Replacements in a minibinder against a Chloroflexota DUF1801 protein

The binder covered a largely nonpolar stretch of strands and proline-bearing loops, edged with acidic side chains, on a DUF1801 domain-containing protein from a Chloroflexota bacterium. Its 65 residues met this surface through an N-terminal loop and two helices. Every structure and outcome here was predicted by computation, and none was measured.

Target sequence: MSDPVGEAVGDLAVELAEAIEGVASSLDPRPSRGSSDGATVWSIGGSPIASLFAASASFRVGPEIGAAARNTPDAAASPLGRDWVAFSPPRLDGHALDRLVAWFGAAYRRAR

Starting binder: NSFLNLSALKQLLPRFKKQAEKNRKKLEKTPKGGKNRKKRKRIKKALRNFEASVRQVEAHIKKKQ

Backbone model:
């Protein structure tokens, strides 16, 4: 209900945003949160490390992890580039949450 | 460069459509009835979310065209 302009945001997008921000809030330095072109973007020192648009999250994990991650359920090459993995789970169950936490962590450690 | 440019949106659109269609077909193949109530609820939720994602991508593509 945070964006009624033409289209309602689905529950999953809200759940993904809350999960990513939950992890971000536990990190020091804490990633900054902003928006760009309708996407929510998390950054370290002005450098994007994660993004969320609709029910697709992307994490900037580097090309090696990115290539390996494409063999994971609901993961694919990200339109943001080879060093990003895109993740679009149909629901945020325990396995999906574990993947989200791991990839955000990897992106964070890479950028820190 | 724009973070979520037109090319990126055009790549996302077929992915969300495919996920919506996958869940639509899964719902059609899952029998109605009490024993499938939770499973059907999860599939319907996934379908709604990917359909909403399709609409969001389509709206943003229109803004950039």
């Amino acid at each position: 209900m945070s964006d009624p302009v033409g289209e309602a945001v689905g529950d999953l997008a809200v759940e993904l945003a809350e999960a990513i921000e939950g992890v971000a809030s536990s990190l020091d330095p804490r990633p900054s949160r902003g928006s760009s072109d309708g996407a929510t973007v998390w950054s370290i020192g002005g450098s994007p490390i994660a993004s969320l648009f609709a029910a697709s999250a992307s994490f900037r994990v580097g090309p090696e992890i990115g290539a390996a991650a494409r063999n994971t359920p609901d993961a694919a090459a990200s339109p943001l580039g080879r060093d990003w993995v895109a993740f679009s789970p149909p629901r945020l169950d325990g396995h999906a949450l574990d993947r989200l936490v791991a990839w955000f962590g990897a992106a964070y450690r890479r950028a820190r | 460069n724009s973070f979520l440019n037109l090319s990126a949106l055009k790549q996302l659109l077929p992915r969300f459509k495919k996920q919506a269609e996958k869940n639509r077909k899964k719902l059609e193949k899952t029998p109605k009835g009490g024993k499938n109530r939770k499973k059907r609820k999860r599939i319907k939720k996934a379908l709604r979310n990917f359909e909403a994602s399709v609409r969001q991508v389509e709206a943003h593509i229109k803004k950039k065209q």

Each candidate was built on the baseline, the best design up to that point, and compared with it. Residues belong to the binder unless marked as the target's.

The model suggested that S2T/F16D greatly hindered recognition of the target. F16, in the first helix, had rested against target A54, A55 and S56, whereas aspartate found no steady partner, perhaps because a charge suited that patch poorly. T2 still touched target D37 but lost the hydrogen bond.

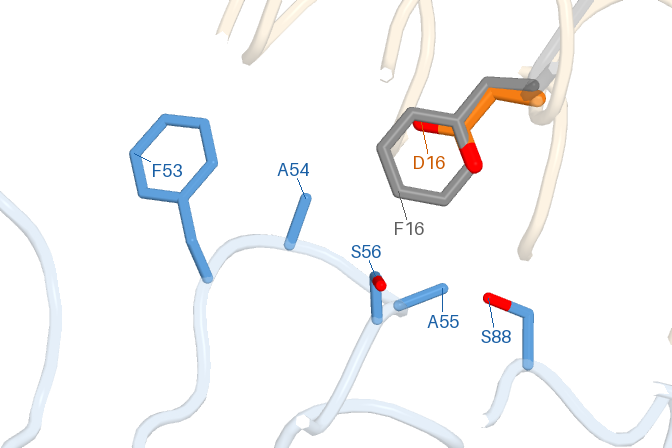
F16D near target F53, A54, A55 and S56, with the old side chain gray, the new one orange and target residues blue. The close-ups each come from a single predicted structure, whose polar contacts are dashed; some don't hold up in repeat predictions, and the text doesn't count them.

Taken as a pair, R42E/F50M was predicted to bind far less tightly than the baseline. Both sat in the second helix. Glutamate removed a like-charge pairing with target R91 but hardly reached it. Methionine only grazed target A55 and P90, suggesting that the phenylalanine ring had fitted them better.

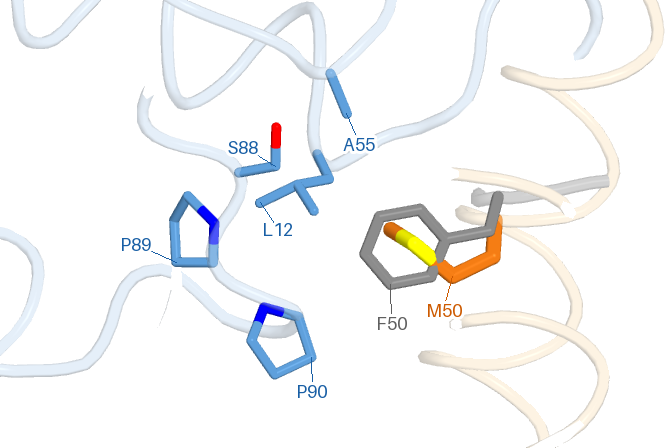
F50M among target L12, A55, P89 and P90.

In the predictions, A8L/Q19L/R55Y appeared to compromise binding severely. L8 stayed against target P79, and position 55 had no steady contact before or after. Leucine could not reproduce Q19's hydrogen bond to the target S88 backbone, a plausible part of the cost.

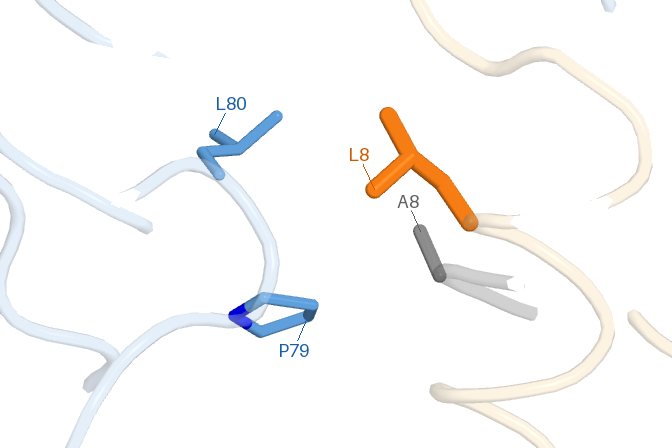
A8L beside target P79 and L80.

The predicted affinity of Q19R/A46I/R55D sank below the baseline. R19 kept the bond to target S88 and added a salt bridge to target D74, I46 reached target R91 as well as P90, and D55 had no partner. Although F50 slipped off target A55, the contacts did not clearly explain the decline.

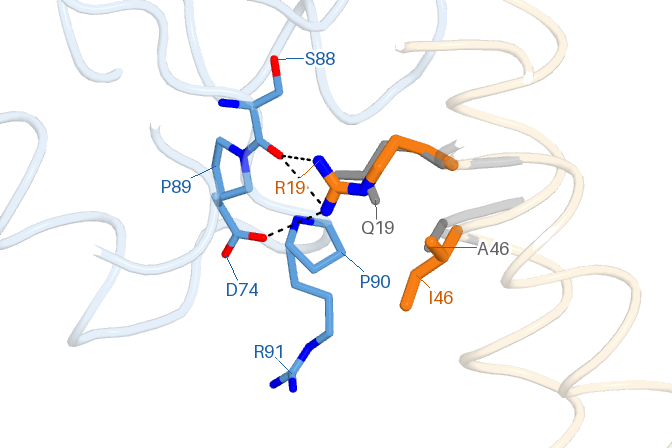
Q19R and A46I with target D74, S88, P90 and R91.

If tested, F3N/R55E would be expected to come out behind the baseline. From the N-terminal loop, F3 had nestled among target V41, P48, S51, L80 and W84. Asparagine exchanged this mostly hydrophobic site for a hydrogen bond to target S36, probably a poor trade. E55 merely brushed target A8.

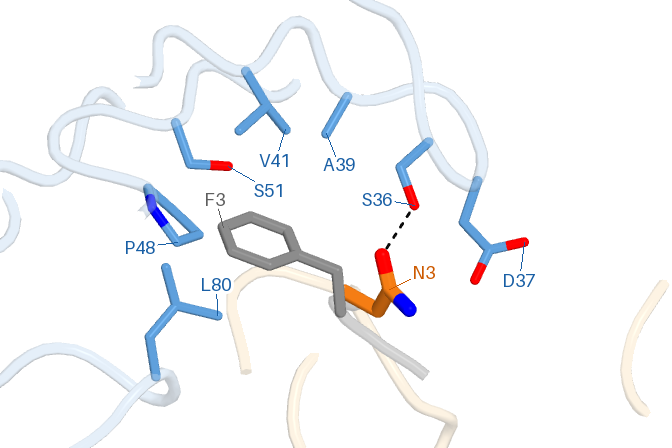
F3N near target S36, V41, P48, S51 and L80.

In a word, the forecast for R15S/K64L was worse. Serine lost R15's hydrogen bond to the target A77 backbone, and leucine lost K64's salt bridge to target D37. New polar contacts elsewhere, with target D74 and D11, apparently did not compensate.

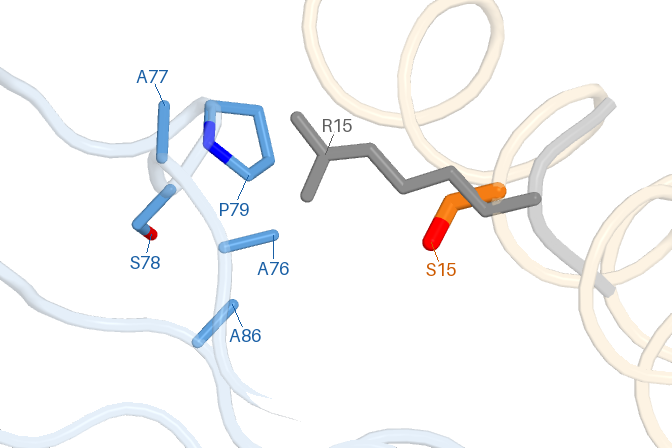
R15S beside target A76, A77, S78 and P79.

Modelling suggested that F3P/L9G/Q56F badly impaired recognition. The binder could not be placed reliably, so its new contacts were unknown. Removing the F3 ring and L9's side chain, which had touched target F53, may have stripped away needed nonpolar surface.

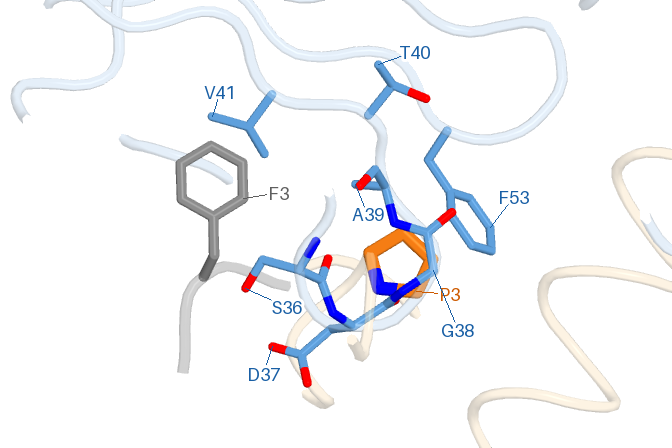
F3P laid onto the earlier design's pose, near target S36, D37 and V41.

Taken together, H60P/K64G was expected to bind less tightly than the baseline. The end of the second helix lost H60's contact with target F53 and K64's salt bridge to target D37. Proline and glycine both tend to destabilize helices, so fraying may have contributed.

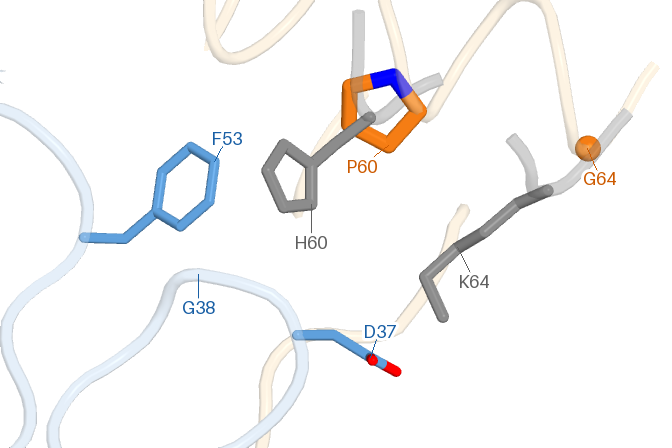
H60P and K64G with target D37, G38 and F53.

As computed, Q19K/K45R appeared to boost binding. K19 preserved the hydrogen bond to the target S88 backbone and formed a salt bridge with target D74. R45 paired with target D11 and E15, where lysine had reached only the latter. Either or both could have helped by matching the acidic rim, and this candidate became the baseline.

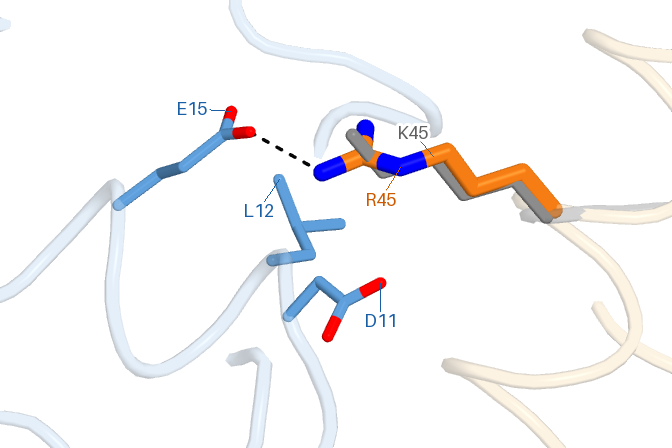
K45R beside target D11, L12 and E15.

The modelled affinity of F3H/R45F/V57Y fell far below the baseline. Histidine largely withdrew from the hydrophobic site F3 had filled, and F45 lay against target D11, L12 and R91 without arginine's salt bridges. Y57 spread from target F53 onto A54, seemingly too little to offset those losses.

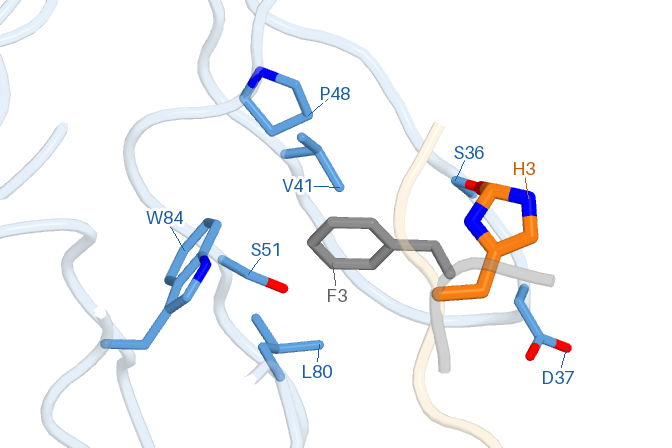
F3H among target S36, V41, P48, L80 and W84.

In a test, A46F/F50Y/V57G would be expected to finish far behind the baseline. No dependable arrangement of the complex emerged. A46 and F50 had both touched target P90, so enlarging them together may have caused crowding, while glycine removed a side chain that had met target F53.

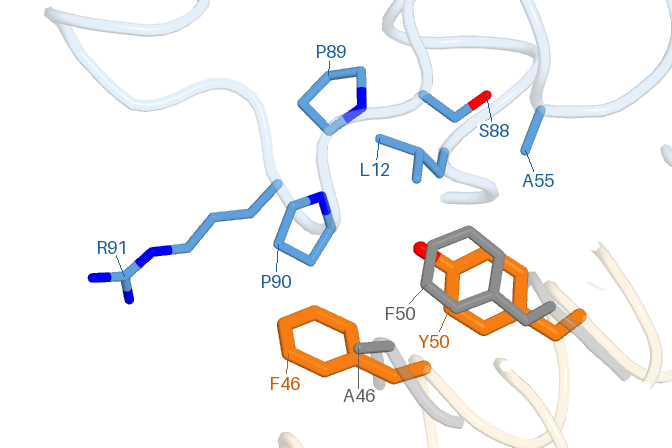
F50Y and A46F near target A55, S88, P90 and R91.

The prediction for L4F/R45K/H60Q was, in a word, neutral. F4 kept its contact with target F53 and added A39 and L80, while Q60 gained a hydrogen bond to the target D37 backbone. However, position 4 lost its backbone bond to that aspartate, and position 45 its salt bridge to target D11. These changes may have cancelled, and none was carried forward.

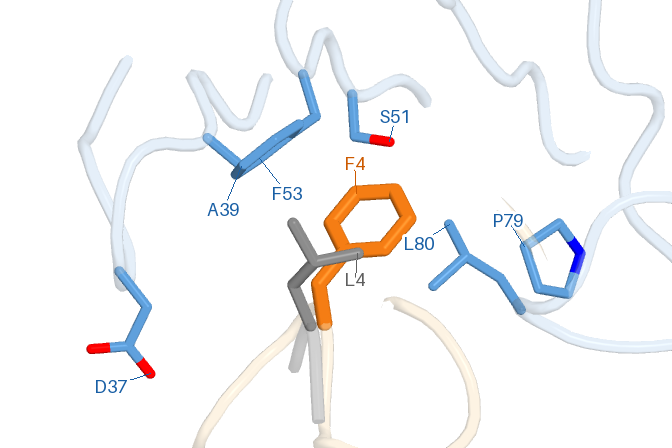
L4F with target D37, A39, F53 and L80.

The model indicated that F50I/H60V/K64Y sharply hindered recognition, and the binder's placement became uncertain. In the baseline, F50 had touched target P90, H60 had met target G38 and F53, and K64 had paired with target D37. With all of these altered, no single cause could be separated.

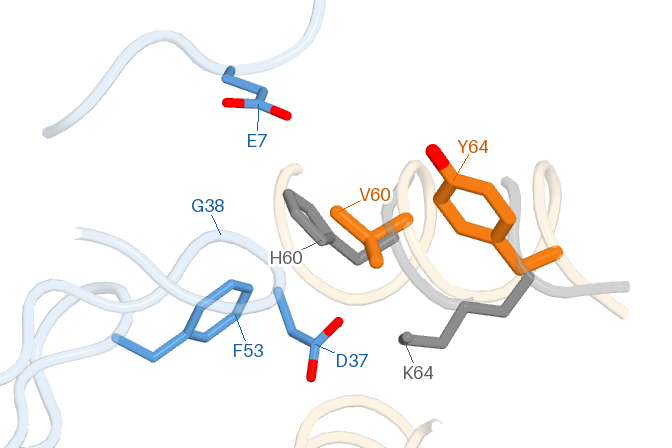
H60V and K64Y laid onto the earlier design's pose, near target D37, G38 and F53.

As a set, Q11F/Q56F/V57Q was predicted to bind much less tightly than the baseline. Q11 had leaned on target P79, and Q56 and V57 on target F53. Added bulk or polarity beside that ring may have been disruptive, but there was no trustworthy structure to show it.

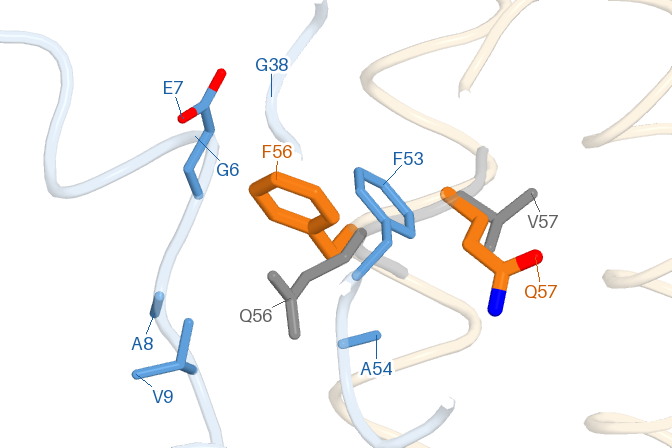
Q56F and V57Q laid onto the earlier design's pose, near target V9, F53 and A54.

By the calculations, L12H/N23Y/V57A appeared to strengthen binding. H12 spanned target F53 and P79, where leucine had touched only the proline. Y23 brought a previously unengaged position onto target P90, and the smaller A57 still met target F53. Broader packing may have outweighed the loss of the F3 and L4 backbone hydrogen bonds to target D37. All three replacements entered the baseline.

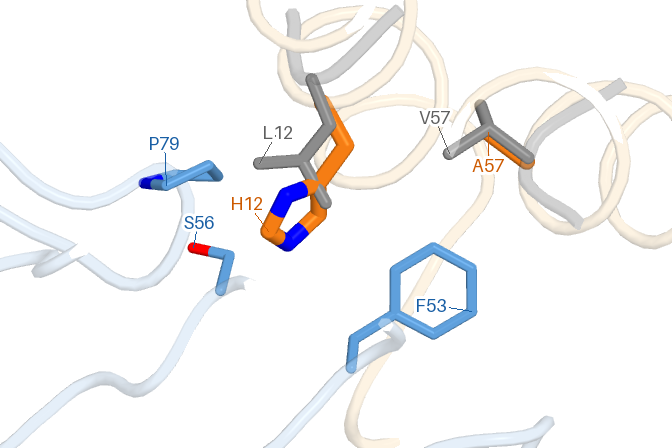
L12H and V57A with target F53, S56 and P79.

The computed affinity of F16Y/N49S/F50R dropped far below the baseline, with no reliable binding position. Serine was possibly too short for N49's hydrogen bonds to target D11 and L12. Meanwhile, tyrosine added a hydroxyl and arginine a charge where phenylalanines had covered mostly nonpolar surface.

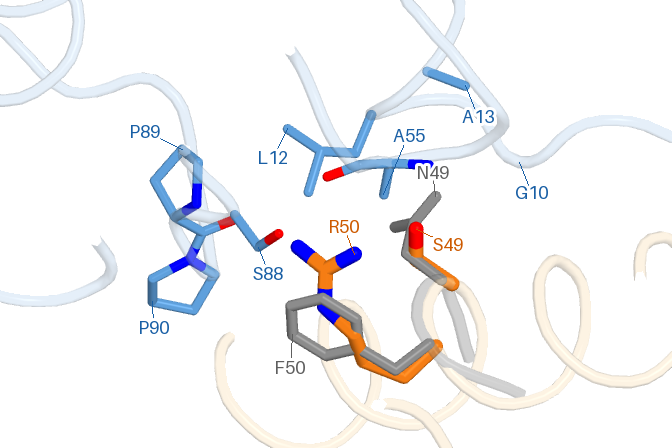
N49S and F50R laid onto the earlier design's pose, near target G10, L12, A55 and P90.

Were F50W/R55Y tested, it would be expected to trail the baseline by a wide margin. Tryptophan held target A55 and S88 but lost P90, and tyrosine gave up the salt bridge R55 had by then formed with target E7. K19 also lost its bonds to target D74 and S88, perhaps displaced by the larger ring at position 50.

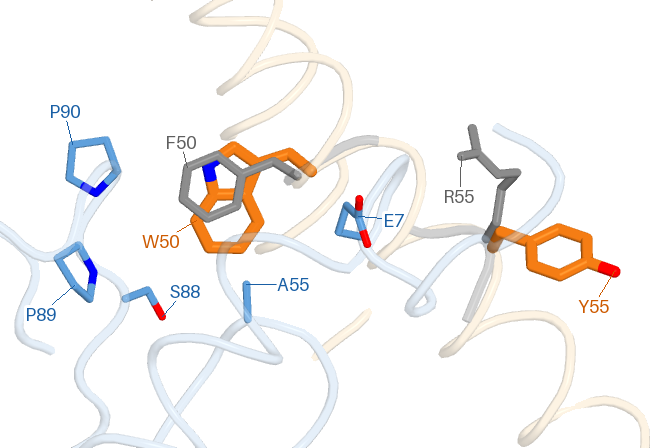
F50W and R55Y with target E7, A55, S88 and P90.

The best design overall was L12H/Q19K/N23Y/K45R/V57A, which had a confidently modelled interface and was predicted to be far better than the start.

Final binder: NSFLNLSALKQHLPRFKKKAEKYRKKLEKTPKGGKNRKKRKRIKRALRNFEASVRQAEAHIKKKQ

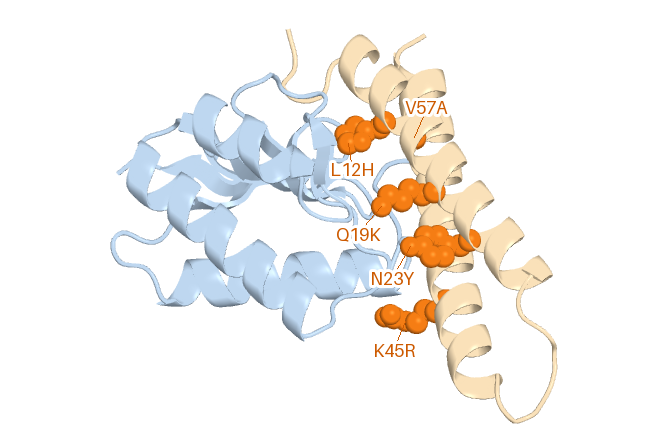
The final complex, with the target pale blue, the binder pale orange and side chains that differ from the start as orange spheres.

The predictions favored a broad nonpolar interface, although replacements always came in groups and each position's role remained an inference. Phenylalanine was preferred at position 3 against target V41, P48, L80 and W84, at 16 against target F53 and A54, and at 50 against target A55 and P90. Every candidate that replaced one of these fared worse. Around them, the favored design covered target F53 with L4, L9, H12, a small A57 and H60, and laid an aromatic Y23 on target P90.

At the rim, the predictions favored long, positively charged side chains: K19 for target D74 and S88, R45 for target D11 and E15 (lysine seemed tolerable), K64 for target D37 and possibly R55 for target E7. They also favored keeping R15 and N49 for hydrogen bonds to the target backbone. They weighed against shrinking, enlarging or charging the interface phenylalanines, making the rim contacts hydrophobic, and putting glycine or proline into the helices.